Designing a nanobody against a DUF4376 protein

How can one binder satisfy a surface that mixes oily side chains, charged groups and exposed backbone? Covering nonpolar atoms pays, but a polar group stripped of water needs a new partner. A site spanning helices and strands on a DUF4376 domain-containing protein from Gammaproteobacteria poses this problem.

The target: MTPEMLEAAREARRQGIEAWRTEQEAKPFTFEWNGRIWNAGPDSLGRLSPVVMLAKSVTAQTHMAWSDADNQQVKLSMPELEELAAAMVQAQVDRNDEIYRRQRELKEELNSLKDLNSVRNFIVE

The starting binder, a nanobody: QVQLQESGGGLVQAGGSLRLSCAVSGITSDIEQTYWYRQAPGKQRELVAIIFANGVTLYADSAKGRFTISRDNTKNTVYLQMDNLKPEDTAVYYCNAWTSSGSYWGQGTQVTVSS

Predicted complex (target, then binder):
């Protein structure tokens, strides 16, 4: 075992941690709002944000159907959709903060390993 | 497999009209929303209009009064009627459909408006 082999193994695991973070940030998840469970994640934000952006000119009496995480259509007014969107954004921010803290923990744990086998067997999760 | 196919693009003089179609095939779940986007060269993709399954429509400011989104459920097709076209409407137009099971995109249709 050489210092060069050990550092190459660390770099491979560091790249694995970066790939893990990218995967985690892209994953769908769920959150609770107004007594229901809703889908969240980048795809869900991409679906809801355009609706909120364009619907600012419609009246409060206009209702739009939105599916919850159990695939039940819920009639929501424009103000309710805005509240759902704000809650979904907050849920994503909170989740991304958790992922960031875990990434830091993984990097610290990896850096504490001093032998090649430990580094090669390091599990990113 | 769900497939979306846009059509109806082409070259038109300013002030003219085009009707874009977004035909959906292979679908097993109800379409809940359909979006039209456009993307001009060097620019970010821009939302144009949305139609919901219940018929509610929403329009970007750039489209209001000139563009009309509609749906023919017997053909599983969503349309974008574009009137009084301007050179700044030149872009690739994409449709995007959402169901409970996922999001689907077409390949786009080119609209070119000459002065």
């Amino acid at each position: 075992m050489t210092p060069e082999m050990l550092e190459a193994a660390r770099e491979a695991r560091r790249q694995g941690i970066e790939a893990w973070r990218t995967e985690q940030e892209a994953k769908p998840f769920t959150f609770e709002w107004n007594g229901r469970i809703w889908n969240a994640g980048p795809d869900s934000l991409g679906r809801l944000s355009p609706v909120v952006m364009l619907a600012k000119s419609v009246t409060a009496q206009t209702h739009m159907a939105w599916s919850d995480a159990d695939n039940q259509q819920v009639k929501l007014s424009m103000p309710e959709l805005e509240e759902l969107a704000a809650a979904m954004v907050q849920a994503q921010v909170d989740r991304n903060d958790e992922i960031y803290r875990r990434q830091r923990e993984l990097k610290e744990e990896l850096n504490s390993l001093k032998d090649l086998n430990s580094v090669r067997n390091f599990i990113v999760e | 497999q769900v497939q979306l196919q846009e059509s109806g693009g082409g070259l038109v003089q300013a002030g003219g009209s085009l009707r874009l179609s977004c035909a959906v095939s292979g679908i097993t779940s109800d379409i809940e929303q359909t979006y039209w986007y456009r993307q001009a060269p060097g620019k970010q993709r821009e939302l144009v209009a949305i139609i919901f399954a219940n018929g509610v429509t929403l329009y970007a400011d750039s489209a209001k009064g000139r563009f009309t989104i509609s749906r023919d459920n017997t053909k599983n097709t969503v349309y974008l009627q574009m009137d009084n076209l301007k050179p700044e409407d030149t872009a690739v137009y994409y449709c995007n459909a959402w169901t409970s099971s996922g999001s689907y995109w077409g390949q786009g249709t080119q609209v070119t408006v000459s002065s």

Nothing here is measured in a laboratory; the structures and the effect of every swap are computed predictions. Residues are numbered sequentially along each chain, without an antibody numbering scheme. CDR1, CDR2 and CDR3 are the nanobody's binding loops. Swaps are always in the binder, and target residues are marked as such. Each design is built on and compared with the incumbent, the best design so far.

Design 1. Problem: F52Y adds a hydroxyl to a CDR2 ring that rests against target V51, M64 and W66. Is this variant predicted to lose affinity? Solution: Yes, heavily, and the starting design remains the incumbent. No reliable bound structure emerges. The longer side chain may not fit, or its hydroxyl may lack a partner among these nonpolar neighbours.

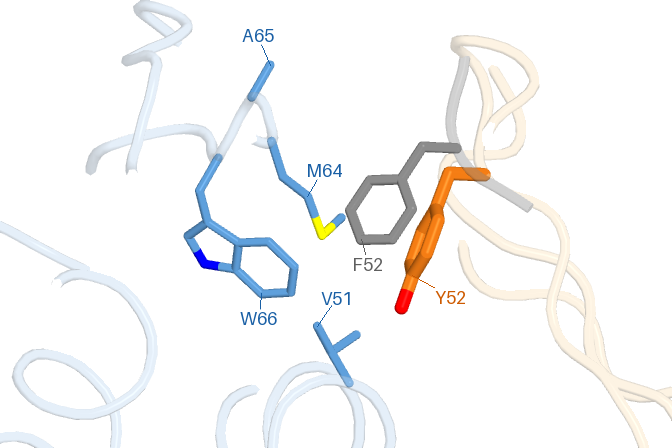
F52Y near target V51, M64 and W66, with the old side chain gray, the new one orange and target residues blue. Dashes in these pictures mark polar contacts in a single prediction; only those that persist from model to model count as bonds in the text.

Design 2. Problem: E32Q neutralizes a CDR1 glutamate that forms a salt bridge with target R47 and a hydrogen bond with target S67. What is it likely to do to binding? Solution: Likely diminish it, so the swap is dropped. Q32 hydrogen-bonds to both partners, but the salt bridge is gone. Since the two side chains have nearly the same shape, the charge probably matters.

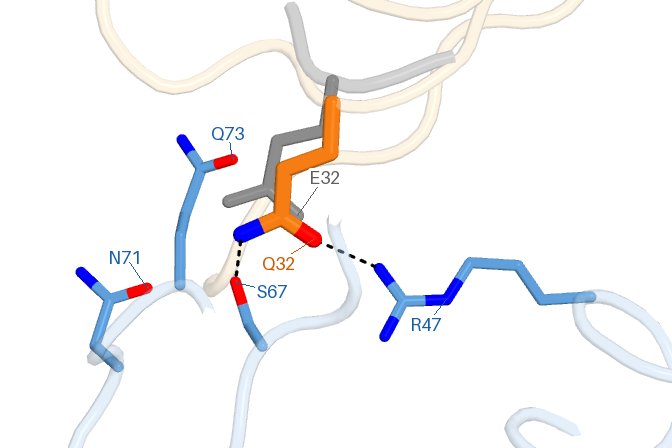
E32Q beside target R47, S67, N71 and Q73.

Design 3. Problem: In T28I+A53S+W98Y, T28 (CDR1) and A53 (CDR2) have no steady target contact, while W98 (CDR3) lies against target D43 and R47. Does the set weaken or strengthen predicted binding? Solution: It strengthens it, and this design becomes the incumbent. Y98 keeps both contacts, adds target G46 and hydrogen-bonds to its backbone. Binder E32 gains a hydrogen bond to target Q73, while I28 and S53 make no steady contact. Tyrosine may suit this polar stretch of helix, but the credit cannot be divided.

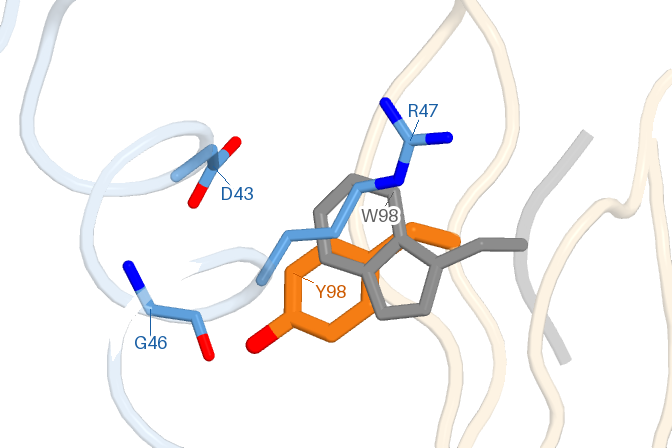
W98Y beside target D43, G46 and R47.

Design 4. Problem: E32T replaces the glutamate that pairs with target R47 and now hydrogen-bonds to target S67 and Q73. How does it change affinity? Solution: It probably lowers it greatly, and E32 stays. The model finds no convincing placement for the binder. Threonine lacks both the charge and the length of glutamate, which may explain why it fares worse than glutamine did.

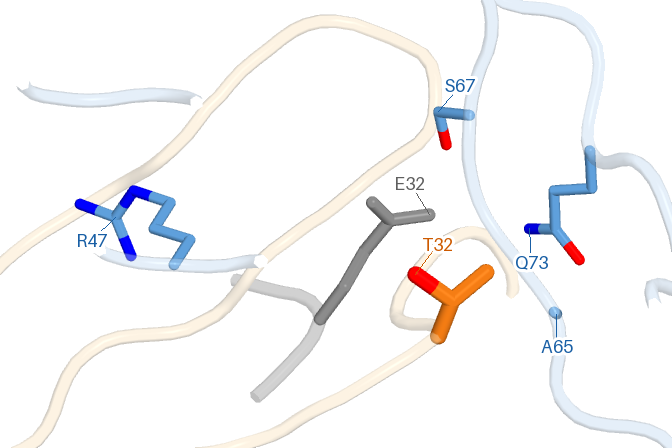
E32T near target R47, A65, S67 and Q73.

Design 5. Problem: Q33E+Y35G+I50Q alters CDR1 and CDR2. Q33 hydrogen-bonds to target R47 and touches target W66; Y35 bonds to the backbone of target R47 and leans on target P50; I50 covers target P50, V51 and L54. Would this variant be expected to improve on the incumbent? Solution: No, it is a large setback and is discarded. The binding mode becomes uncertain. Deleting a ring and putting an amide against an oily helix face could each hurt, as could the added charge.

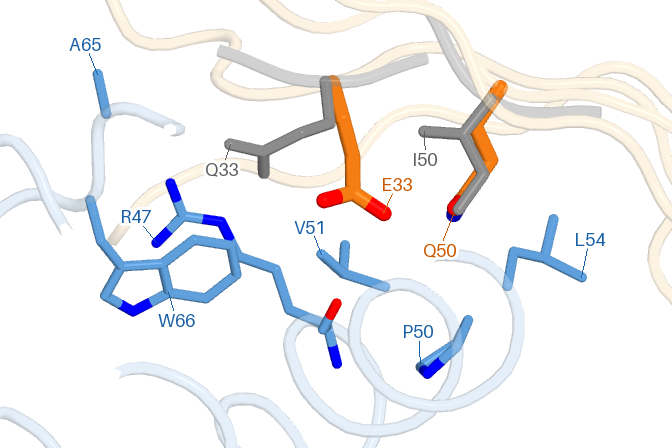
Q33E and I50Q near target R47, P50, V51, L54 and W66, with the variant laid onto the earlier design's pose.

Design 6. Problem: Q33I+Y59F+Y98E replaces Q33, which engages target R47 and W66; Y59, which grazes target L54 from CDR2; and Y98, which sits against target D43, G46 and R47. Does predicted affinity fall? Solution: Yes, steeply, so the incumbent holds. The binder docks differently: I33 meets target V51 and M64, E98 reaches target W66 and S67, and F59 has no steady partner. Losing the glutamine's hydrogen bond, or bringing an acid near target D43, may disfavor the earlier arrangement.

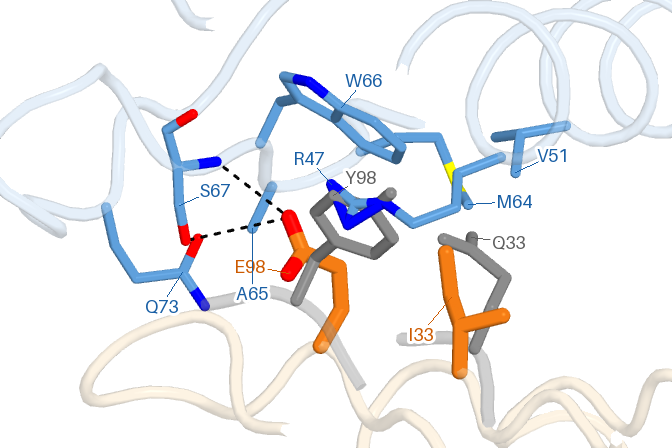
Y98E and Q33I near target R47, V51, M64, W66 and S67, with the old binder laid onto the new pose.

Design 7. Problem: L58G removes a CDR2 side chain nestled against target V51, L54 and A55. What is the likely effect on binding? Solution: Likely a severe weakening, and L58 is retained. No dependable complex is predicted. Glycine presumably leaves this hydrophobic patch uncovered, and it may also loosen the binder's backbone.

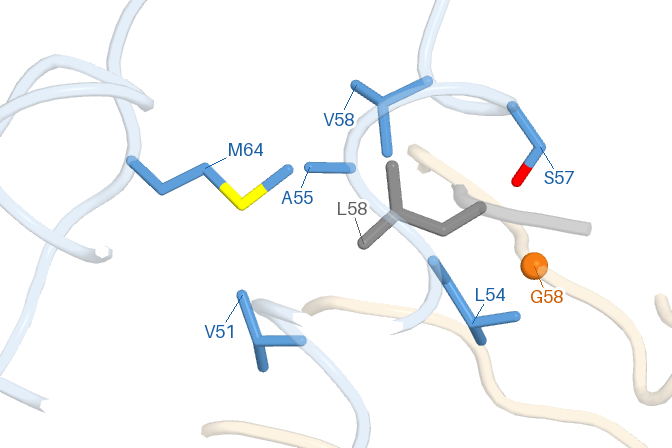
L58G near target V51, L54, A55 and V58.

Design 8. Problem: F52N puts a small amide in place of the ring touching target V51 and M64. Does modelled binding weaken or strengthen? Solution: It strengthens, giving a new incumbent. N52 still touches target M64 and hydrogen-bonds to the backbone of target A65. Binder N54 now bonds to the backbone of target H63 and contacts target M64 and A65, though bonds from E32 to target Q73 and from framework K64 to target S57 lapse. A compact polar residue seems to let CDR2 engage the strand's backbone, which bulkier phenylalanine and tyrosine may obstruct.

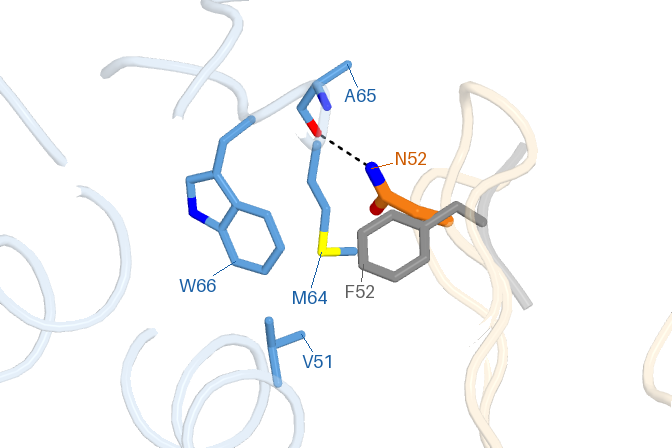
F52N beside target V51, M64, A65 and W66.

Design 9. Problem: S100W+G102S changes two CDR3 residues, neither in steady contact with the target. How is affinity expected to change? Solution: It probably rises, and both swaps join the incumbent. W100 lies against target A69 and N71, and its backbone hydrogen-bonds to target N39; S102 has no steady contact. E32 settles against target W66 and S67, while a few contacts elsewhere fade. The large ring plausibly extends the interface, although neither swap is tested alone.

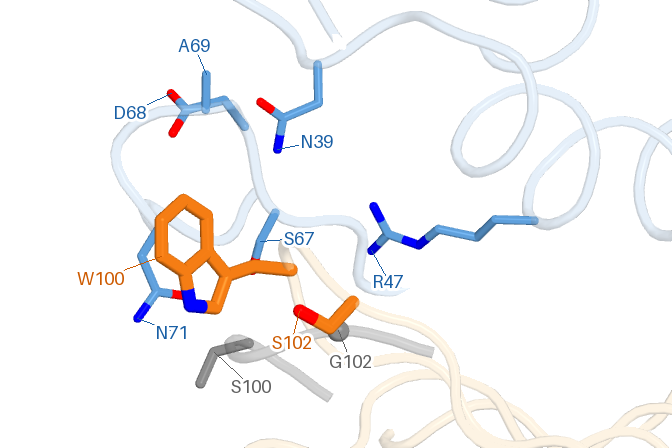
S100W and G102S, with target N39, S67, A69 and N71 drawn and the old binder laid onto the new pose.

Design 10. Problem: Q33F+N54E+W100G touches all three loops. Q33 hydrogen-bonds to target R47 and A65, N54 bonds to the backbone of target H63, and W100 engages target N39, A69 and N71. Would adopting it improve predicted binding? Solution: No, it is a major setback and is set aside. F33 contacts target V51, M64 and W66 but cannot replace the amide's bonds. E54 and G100 only skim the target, and E32 loses part of its network. Any of these losses could contribute.

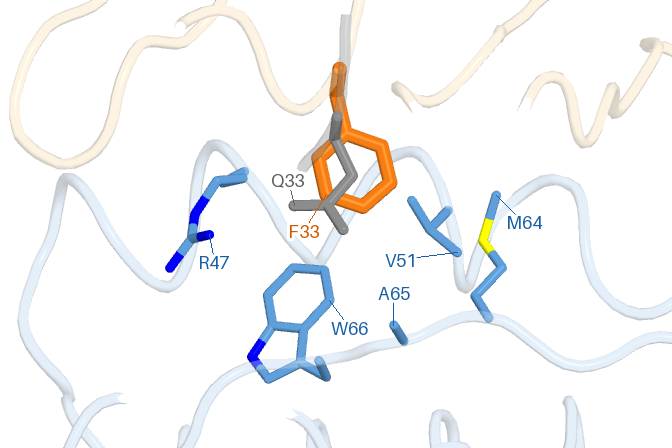
Q33F beside target R47, V51, M64, A65 and W66.

Design 11. Problem: T57L+Y59E+T99S changes residues at the rim: T57 (CDR2) brushes target V58, Y59 target L54 and S57, and T99 (CDR3) target R47. Does the variant lose affinity in the model? Solution: Yes, a great deal, and none of it is kept. L57 and E59 remain marginal, and S99 has no steady contact. Further away, E32 loses target W66 and Q73, and Q33 loses its bond to target R47. The swapped residues' own contacts do not explain the drop; they may help shape the loops.

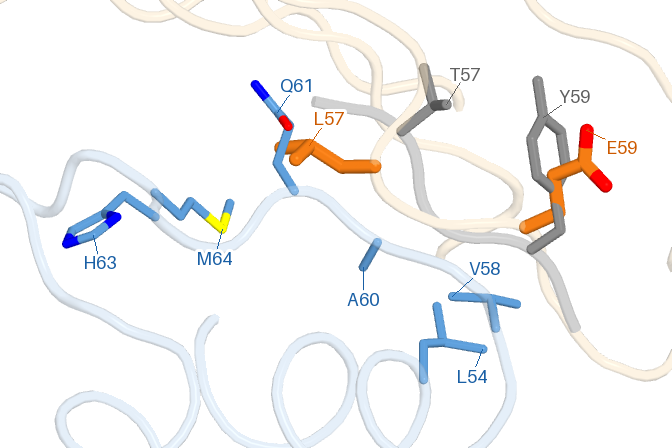
T57L and Y59E near target L54, V58, H63 and M64.

Design 12. Problem: N52F+S101T restores the ring where N52 bonds to the backbone of target A65, and alters a CDR3 serine that grazes target N39. What is this likely to do to binding? Solution: Likely diminish it sharply, leaving the incumbent in place. F52 touches target V51, M64 and W66 but lacks the backbone bond, and binder N54 loses target A65. T101 behaves much like serine. Given design 8, position 52 is the likelier cause.

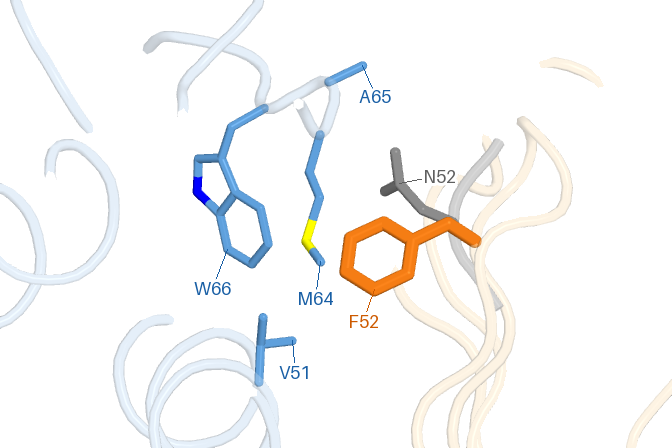
N52F beside target V51, M64, A65 and W66.

Design 13. Problem: I28T+Y98W+W100S returns three residues to their starting identities. I28 has no steady contact, Y98 now touches target D43 and R47, and W100 engages target N39, A69 and N71. Is binding predicted to weaken or strengthen? Solution: To weaken, so the reversions are dropped. T28 and W98 match their predecessors' contacts. S100 hydrogen-bonds to target R47 and N71 but gives up target N39 and A69. The lost ring surface is a plausible, though unisolated, cause.

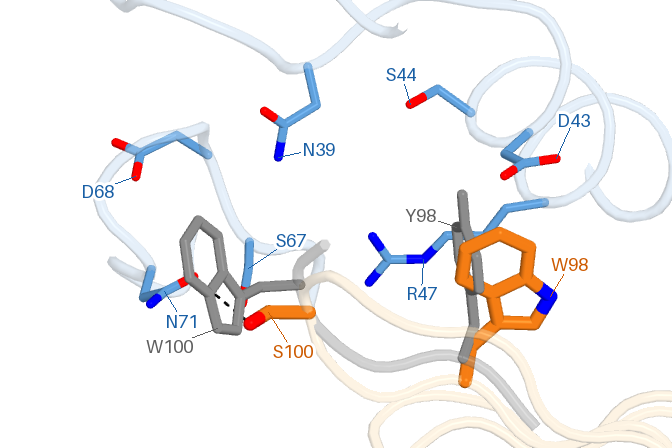
W100S and Y98W near target N39, D43, R47 and N71.

Design 14. Problem: Y35S+T99R shrinks Y35, which rests on target R47 and P50 and bonds to the former's backbone, and enlarges T99, which just reaches target R47. How does affinity respond? Solution: It probably falls a long way, and the incumbent stands. Neither new residue holds a steady contact. Q33 picks up the backbone of target R47, but E32 loses contacts with target W66 and S67. Serine seems too short to stand in for tyrosine, and R99 may also be repelled by the target's arginine.

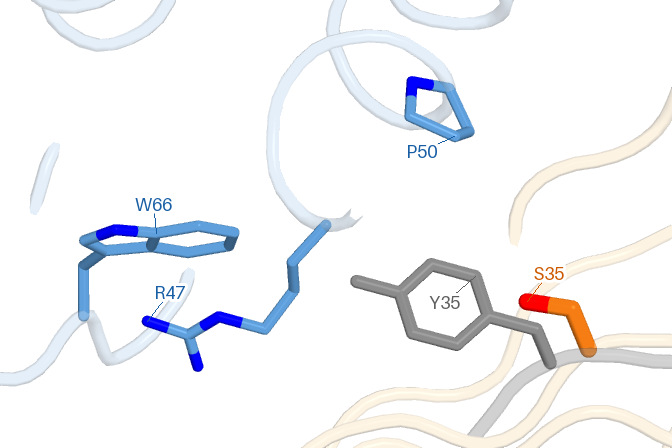
Y35S near target R47, P50 and W66.

Design 15. Problem: E32F replaces a glutamate that pairs with target R47, touches target W66 and hydrogen-bonds to target S67 and Q73. Would the variant be a better predicted binder than the incumbent? Solution: No, a far poorer one, so E32 remains. F32 lies against target R47, A65 and W66 without the salt bridge or hydrogen bonds, and neighbouring Q33 loses its bond to target A65. Aromatic contact apparently cannot pay for the polar network.

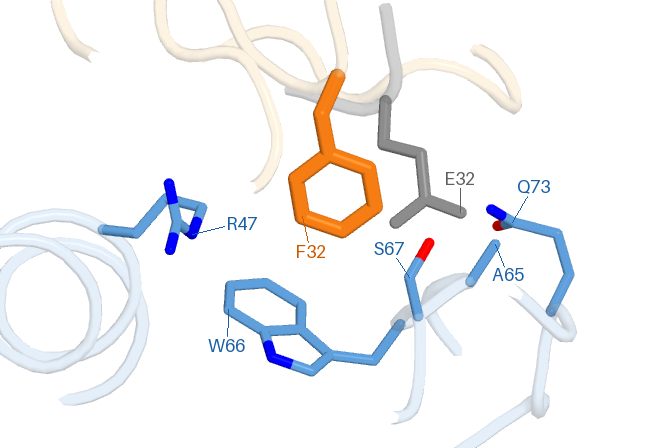
E32F beside target R47, A65, W66, S67 and Q73.

Design 16. Problem: S101I puts a branched hydrocarbon where serine lightly touches target N39. Is affinity predicted to drop? Solution: No, it is about preserved, and without a gain the incumbent stays. I101 only brushes target N39 and D43, and binder N54 regains target M64. This position appears too peripheral to matter much, which supports blaming N52F in design 12.

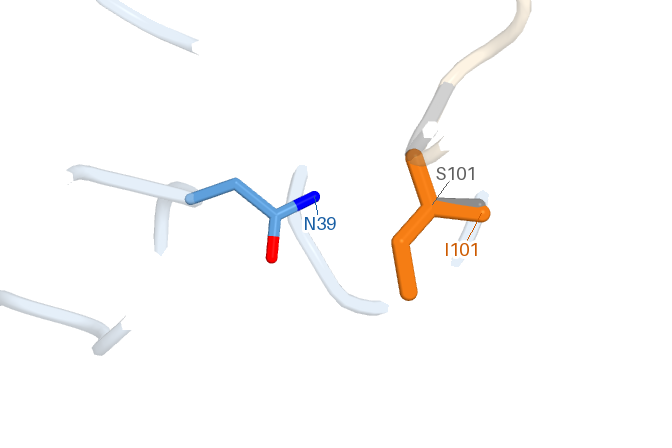
S101I near target N39.

Design 17. Problem: E32Y+V56A replaces the glutamate engaging target R47, W66, S67 and Q73, and trims a CDR2 valine touching target T62 and M64. What should this do to predicted binding? Solution: Likely diminish it greatly, and the pair is discarded. Y32 contacts target R47 and W66 and bonds to the backbone of target S67, but forms no salt bridge. A56 keeps only target M64. The missing charge fits every earlier swap at position 32, though V56A may add to the damage.

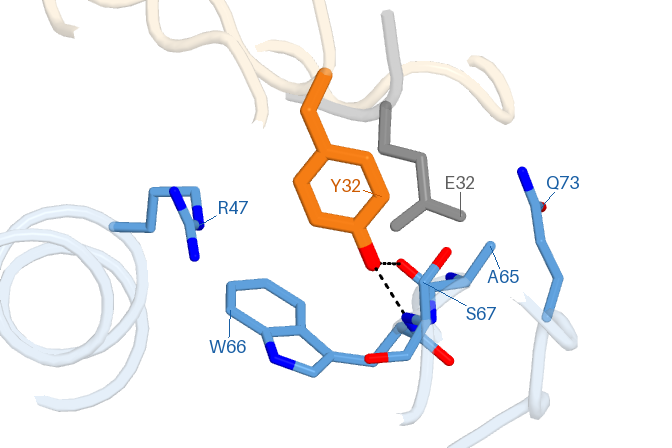
E32Y beside target R47, A65, W66, S67 and Q73.

Design 9 is the best overall. It carries T28I+F52N+A53S+W98Y+S100W+G102S, has a confidently modelled interface and is predicted to bind far better than the starting design.

Its sequence: QVQLQESGGGLVQAGGSLRLSCAVSGIISDIEQTYWYRQAPGKQRELVAIINSNGVTLYADSAKGRFTISRDNTKNTVYLQMDNLKPEDTAVYYCNAYTWSSSYWGQGTQVTVSS

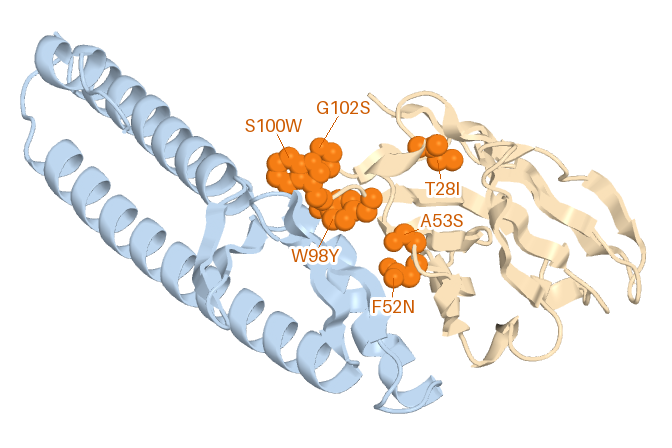
The whole final complex, with the target pale blue, the binder pale orange and side chains that differ from the start as orange spheres.

What does this target want? The predictions favor a long, negatively charged side chain at binder position 32, facing target R47 and S67; every neutral replacement tried falls short. Q33 and Y35 complete the hydrogen bonding around target R47, although their importance is inferred only from combined swaps.

Over the oily helix face of target P50, V51 and L54, the predictions favor hydrophobic cover. Binder L58 has the most direct evidence, joined by I50 and framework L47, which is never varied. Along the neighbouring strand they favor a small amide at binder position 52, with N52 and N54 bonding to the backbone of target A65 and H63, and V56 covering target T62 and M64. In CDR3, the favored designs place an aromatic ring at 98 against target D43 and R47, and tryptophan at 100 against target A69 and N71, while position 101 looks tolerant.

The predictions argue against neutralizing E32, putting a ring at 52, or cutting away the side chains that cover the helix. They also advise care with rim residues, whose light contacts do not guarantee that they can be swapped freely.